The target is a DnaJ-like protein from Natrialbaceae.

Target sequence: MSDENTEVTDHIAWPNSFPRTPPAERTSYPGGFQVTRSEAFQNVLEELATWDGITDVQLKSGAEHQTRNPNKPYANASAEDPGVVAYFTKDGEQMAAACDRWDNLRDNAQDLYHFLHETRMQEQ

Starting nanobody, numbered sequentially along the chain: QVQLQESGGGLVQAGGSLRLSCAASGSISSSYYLTWYRQAPGKQREWVATMSSTGALMYASSVEGRFTLSRDNAKNTVYLQMNSLKPEDTAVYYCNLRDIYGDYWGQGTQVTVSS

Backbone model:
């Protein structure tokens, strides 16, 4: 059994072609999103589940993710790297979408959800 | 109103590179999505990549690993760096900006990749 207090990590498998936001430029989202971190991660997962042709979803962050639900971090896990990346297969091809603009996991996950939702609407 | 101008297209040999620019002017919202599309003669318009005003990104599988979006906030310009170009990338490339007020399109820039 791993010690959950020692499982905080900042290692994200960030896609090679995606630039990183410099840490000094990261702020909180203005006004704040009105969801919890768990809800934000769930929103991303539900959006991708709604999108026709998407399979094999892996939602990753720098925080430790739950053993029983590896697409979501533990509610109190911390990470120095607040980025969030979704890997998935779309129409048989491996793809990624990512957001690291904000200084915390909740805001990046929720912003990624909005991005994915808008992108799906444009496709349809 | 937003006006978009694509530039940077041209003729290049296969394996070469080009960088496209999409410069936005006018009343640009702080929240928007900028998308590159391309259309080859006789084919449907194809989504290439989208970047949000906050830097969220997604690429079509056909260009992933070869194309890179970036943004210069001071110039209100989004770039599409296209590497390892193939004849199949030959198309007119369009940028689109969508915000809560509307959809805006550029007139396109021609990219031709010779074998």
């Amino acid at each position: 059994m791993s010690d959950e207090n020692t499982e905080v990590t900042d290692h994200i498998a960030w896609p090679n072609s995606f630039p990183r936001t410099p840490p000094a430029e990261r702020t909180s989202y203005p006004g704040g999103f009105q969801v919890t971190r768990s809800e934000a991660f769930q929103n991303v997962l539900e959006e991708l589940a709604t999108w026709d042709g998407i399979t094999d979803v892996q939602l990753k962050s720098g925080a430790e993710h739950q053993t029983r639900n590896p697409n979501k971090p533990y509610a109190n896990a911390s990470a120095e790297d607040p980025g969030v990346v979704a890997y998935f297969t779309k129409d048989g091809e491996q793809m990624a979408a990512a957001c690291d603009r904000w200084d915390n996991l909740r805001d990046n996950a929720q912003d990624l959800y909005h991005f994915l939702h808008e992108t799906r609407m444009q496709e349809q | 109103q937003v006006q978009l101008q694509e530039s940077g297209g041209g003729l290049v040999q296969a394996g070469g590179s080009l960088r496209l620019s999409c410069a936005a002017s006018g009343s640009i919202s702080s929240s928007y999505y900028l998308t590159w599309y391309r259309q080859a003669p006789g084919k449907q318009r194809e989504w290439v990549a989208t970047m949000s005003s906050t830097g969220a990104l997604m690429y079509a599988s056909s260009v992933e690993g070869r194309f890179t979006l970036s943004r210069d906030n001071a110039k209100n310009t989004v770039y599409l760096q296209m590497n390892s170009l193939k004849p199949e990338d030959t198309a007119v490339y369009y940028c689109n900006l969508r915000d809560i007020y509307g959809d805006y399109w550029g007139q396109g820039t021609q990219v031709t990749v010779s074998s």

Nothing here was measured; every structure and every effect on binding is a prediction.

The first mutant combined T54H, G55Y and L57I in CDR2, and the predicted call was worse. In the starting design, T54 hydrogen-bonded to the target's D111 beside R101 and W102, while L57 lay against target loop residues F18 and P19. The mutant could not be placed reliably. Rings at 54 and 55 may have crowded the loop, but no substitution could be singled out.

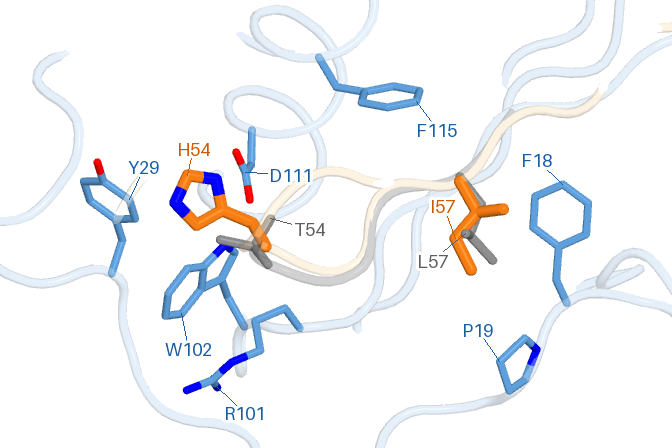
T54H and L57I laid onto the earlier pose near target F18, P19 and D111, with old side chains gray, new ones orange and target residues blue. The close-ups each come from a single predicted structure, whose polar contacts are dashed; only those that persist from model to model count as bonds in the text.

For T54V with A56K, both in CDR2, predicted binding moved downward. Valine kept threonine's shape but lacked a hydroxyl for the target's D111. Lysine put a long, charged chain where alanine had fitted against target C99 and F115. Either could have hurt, and the mutant had no dependable pose to distinguish them.

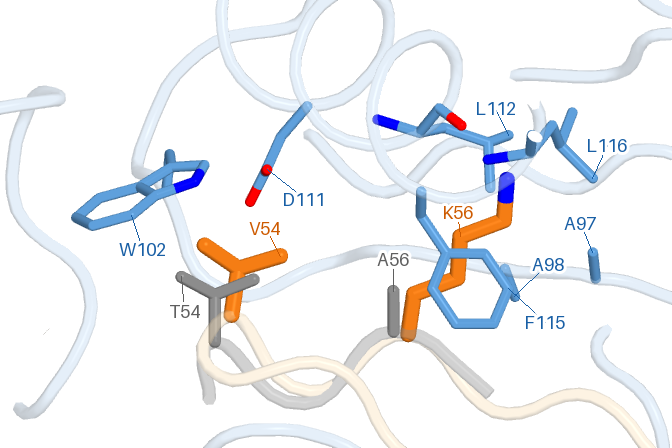
T54V and A56K laid onto the earlier pose near target D111, L112 and F115.

As a variant of the starting design, the mutant with T54D and A56I in CDR2 and R98F in CDR3 was a weaker predicted binder. Its placement was uncertain. Aspartate would have faced a like charge in the target's D111, and phenylalanine could not keep the binder's salt bridge from R98 to target E118. The effect of enlarging residue 56 could not be separated from these.

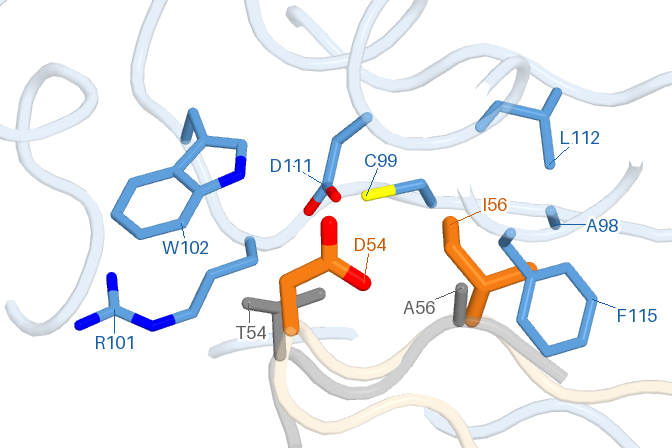
T54D and A56I laid onto the earlier pose near target C99, D111 and F115.

Once L57Y and M58I were in CDR2, expected affinity was lower. M58 had reached into a hydrophobic patch formed by the target's W51, F88, M95 and F115, which a shorter, branched isoleucine might fill poorly. Tyrosine also added bulk beside target F18 and P19. With no trustworthy pose, both explanations remained inferences.

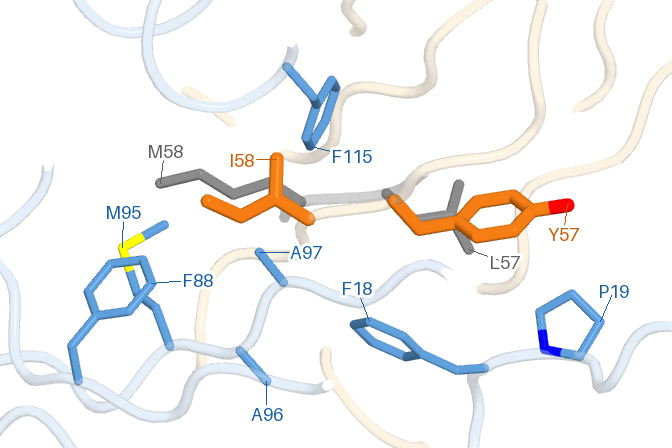
M58I and L57Y near target F18, P19, F88, M95 and F115.

Where Y33P and T35L were made in CDR1, along with A56F in CDR2, predicted affinity fell sharply. The substitutions removed a ring that had rested on the target's F115 and E118, took away a hydrogen bond to its Q122, and put a large ring in alanine's place. Proline may also have distorted the backbone. No convincing complex emerged, and the starting design remained the working design.

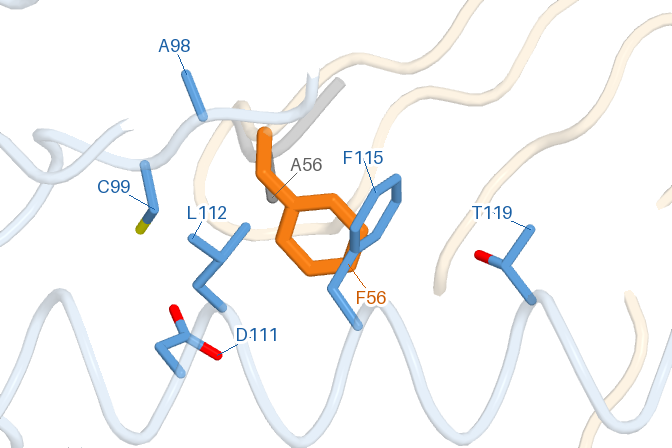
A56F laid onto the earlier pose near target C99, L112 and F115.

The next mutant paired Y33T in CDR1 with L57F in CDR2, and the predicted call was no real difference. T33 still touched the target's F115 but no longer E118. F57 kept the contacts with target F18 and P19 and the backbone hydrogen bond to A98, and also reached W14. Elsewhere, binder S61 and G65 gained hydrogen bonds while M58 lost target W51. Gains and losses may have cancelled, and neither substitution was kept.

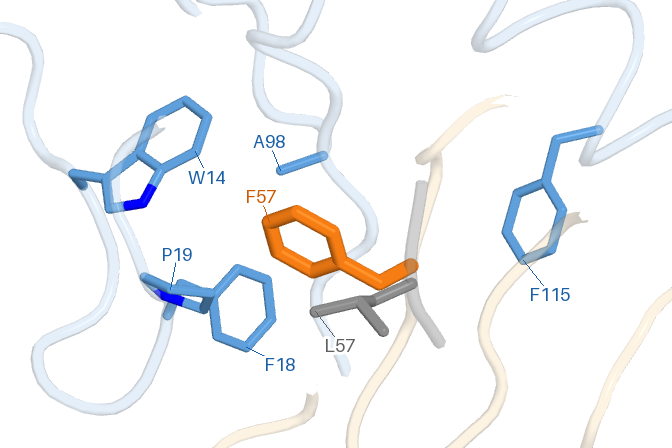
L57F beside target W14, F18, P19 and A98.

For S52G and G55N in CDR2 with R98Q in CDR3, predicted binding moved in no clear direction. G52 largely gave up contact with the target's F115, and N55 only grazed the surface. Q98 exchanged the salt bridge to target E118 for a hydrogen bond to Q122, while binder S61 gained one to target E93. The salt bridge thus seemed replaceable in this combination, but the working design stayed unchanged.

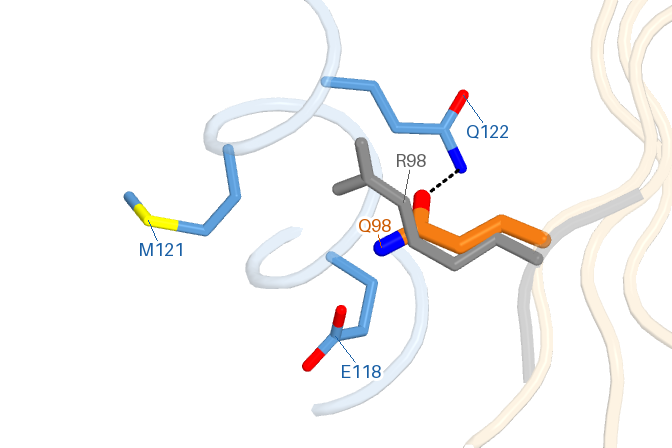
R98Q near target E118, M121 and Q122.

As a variant of the working design, the CDR2 mutant S52F with T54R was expected to bind more weakly. Small residues had sat against the target's F115 and D111, and both replacements were much larger. Arginine might have paired with D111, but would also have approached the target's positive R101. Crowding was plausible, though the pose was too uncertain to show it.

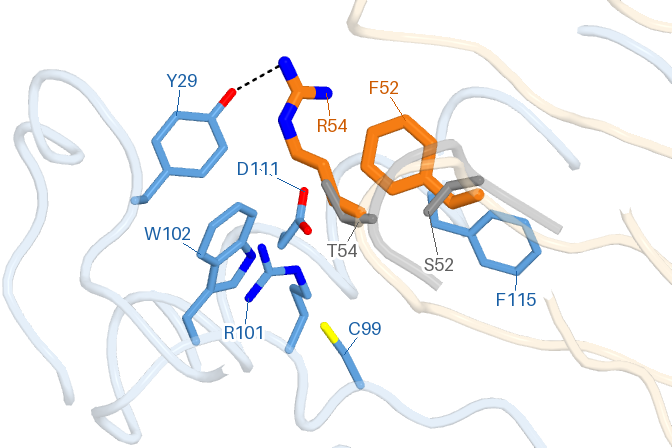
T54R and S52F near target R101, W102, D111 and F115.

Once T54S, L57M and Y59I were in CDR2, predicted affinity was higher. S54 kept the hydrogen bond to the target's D111 with a smaller side chain. M57 preserved leucine's contacts, including the backbone bond to target A98, and I59 touched target S17 as well as F18. The backbones of binder G65 and F67 also hydrogen-bonded to S17, so a closer fit along that loop may have helped. All three substitutions entered the working design, with the credit undivided.

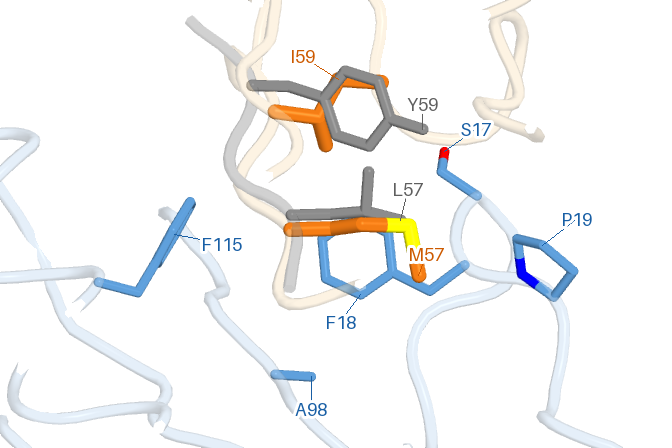
L57M and Y59I near target S17, F18, P19 and A98.

Where S54A, G55E and M58I were made in CDR2, modelled affinity dropped steeply. A54 lost the hydrogen bond to the target's D111 and the contact with W102, while E55 made only glancing contact. I58 retained target A97 and F115 but no longer reached W51, M95 or T119. Losing a polar anchor and much of a hydrophobic one together probably explained the size of the drop.

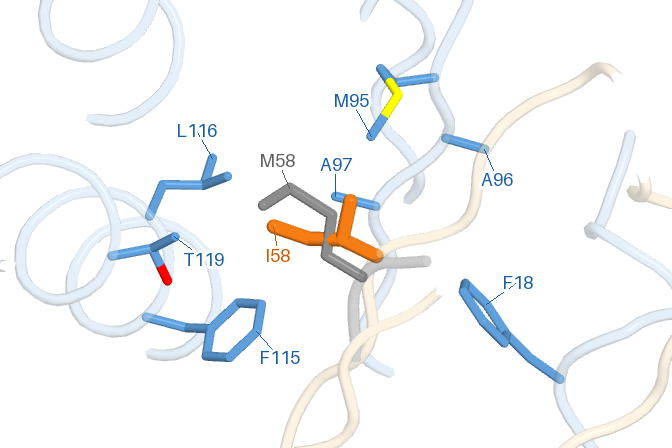
M58I near target M95, A97, F115 and T119.

Another CDR2 mutant carried M57Y, M58I and the reversion I59Y, and the predicted call was far worse. The replaced residues had spanned the target's S17 to P19 loop and the hydrophobic patch around M95. No reliable pose was found. This repeated the earlier unfavorable pairing of Y57 with I58, again without isolating either.

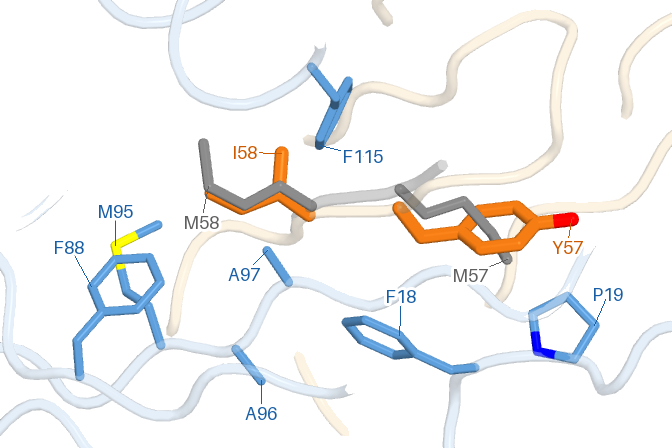
M58I and M57Y near target F18, P19, M95 and F115.

For S31I in CDR1 with T50I and I59Y in CDR2, predicted binding moved strongly upward. I31 met the target's Y29, where serine had made no lasting contact. I50 covered T119 as well as F115 on the target helix, and binder framework residue W47 shifted from target M95 to T119 and E123. Y59 left the S17 and F18 contacts and only brushed M95. The added hydrophobic surface at 31 and 50 was the likeliest source of the gain, although neither was tested alone. This mutant became the working design.

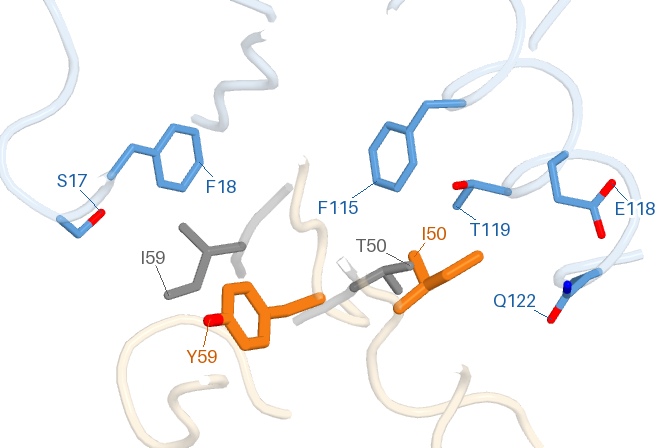
T50I and I59Y with target S17, F18, F115 and T119.

As a variant of that design, the mutant with I31L and Y33F in CDR1 and S54N in CDR2 was a much weaker predicted binder. L31 lost the target's Y29, suggesting that side-chain shape mattered there. F33 kept tyrosine's contacts, and N54 still hydrogen-bonded to target D111. Binder W47 lost target E123 and M58 lost K90, but other contacts formed, so these changes did not fully explain so large a decline.

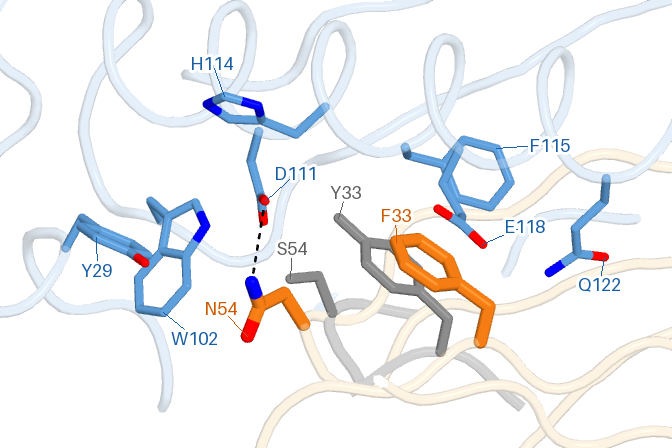
S54N and Y33F near target W102, D111, F115 and E118.

Once A56I in CDR2 and N96F in CDR3 were in the sequence, expected affinity was higher. Alanine had touched only the target's F115, whereas I56 filled the space between strand residues A98 and C99 and helix residues D111, L112 and F115. Binder F96 lay against target Q122, which asparagine had only skimmed, and framework Y37 gained a hydrogen bond to that residue's backbone. Both substitutions were carried forward. The earlier setback involving A56I may therefore have come from its companions or the different background.

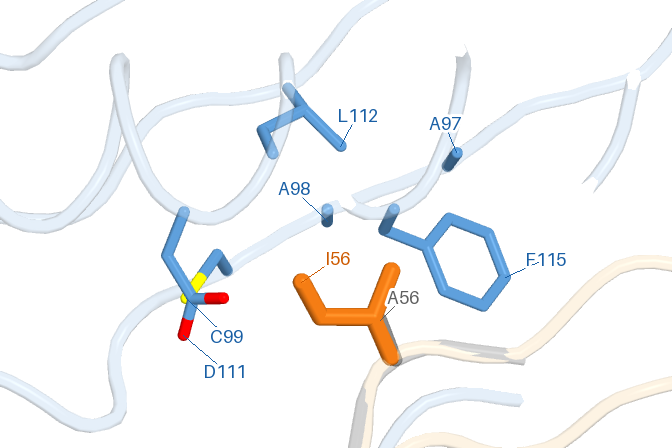
A56I among target A98, C99, D111, L112 and F115.

Where S52T and M58L were made in CDR2, with F96L in CDR3, predicted affinity fell a long way. These conservative-looking substitutions added a methyl beside the target's F115, replaced the flexible methionine that reached W51, F88, K90 and M95, and removed the ring against Q122. The mutant had no credible pose. It fitted a preference for methionine at 58 without proving one.

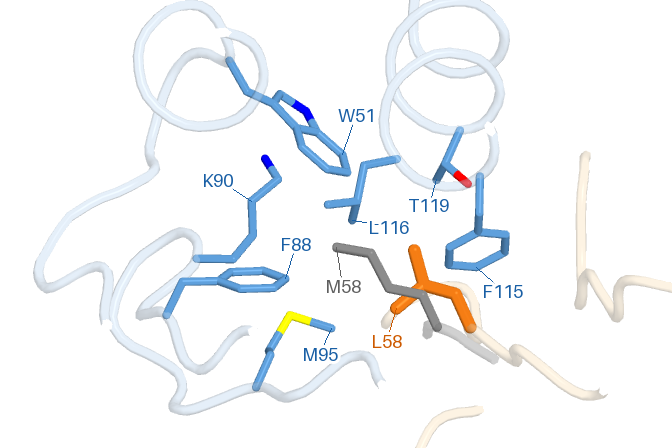
M58L near target W51, F88, K90, M95 and F115.

With Y33G in CDR1 and I50Y and M51Y in CDR2, the predicted call was far worse. Glycine stripped away the ring against the target's F115 and E118, while tyrosine may have been too large for the space I50 occupied by F115 and T119. Binder M51 had scarcely met the target, so any effect there may have been on the nanobody's own fold. The complex could not be modelled with confidence.

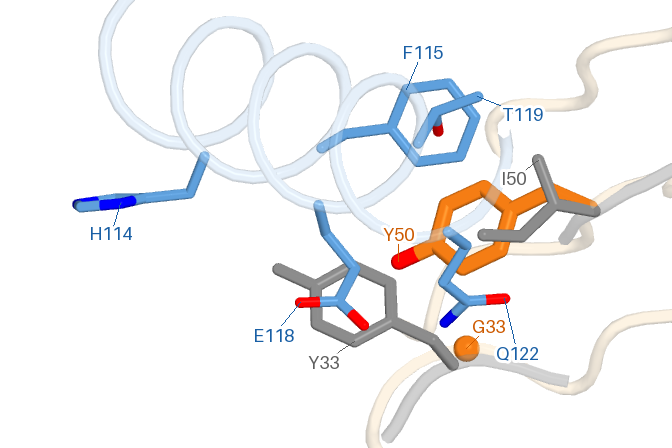
I50Y and Y33G laid onto the earlier pose near target F115, E118 and T119.

The best design overall was the working design established by A56I and N96F, which also carried S31I, T50I, T54S and L57M. It had a confidently modelled interface and was predicted to bind far better than the start.

Final sequence: QVQLQESGGGLVQAGGSLRLSCAASGSISSIYYLTWYRQAPGKQREWVAIMSSSGIMMYASSVEGRFTLSRDNAKNTVYLQMNSLKPEDTAVYYCFLRDIYGDYWGQGTQVTVSS

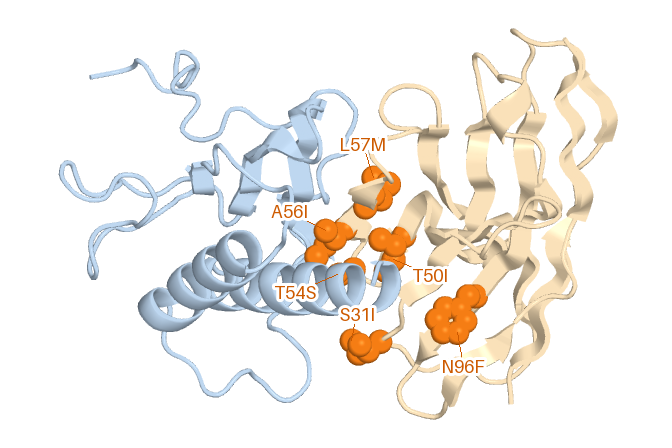
The final complex, with the target pale blue, the binder pale orange and side chains that differ from the start as orange spheres.

The predictions favored a binder that surrounded the target's F115 with mostly hydrophobic side chains, using Y33, I50, I56, M58 and the small S52. Isoleucine suited 50 and 56, and also 31, opposite target Y29. Methionine at 58 reached the patch around target W51, F88 and M95, and every mutant that replaced it fared worse. Position 57 accepted leucine, methionine or phenylalanine near target P19.

Polar contacts bordered this core. A small hydroxyl residue at 54 was favored for hydrogen bonding to target D111. Binder T35 and Y37 hydrogen-bonded to target Q122, with W47 and F96 against it, and R98 paired with target E118, although that salt bridge appeared less essential.

The predictions argued against branched replacements at 58, large, charged or nonpolar residues at 54, aromatic rings at 50, 52 or 56, lysine at 56, and glycine or proline at 33. Because every mutant combined substitutions, these preferences were inferred from groups, and none was established for a single residue.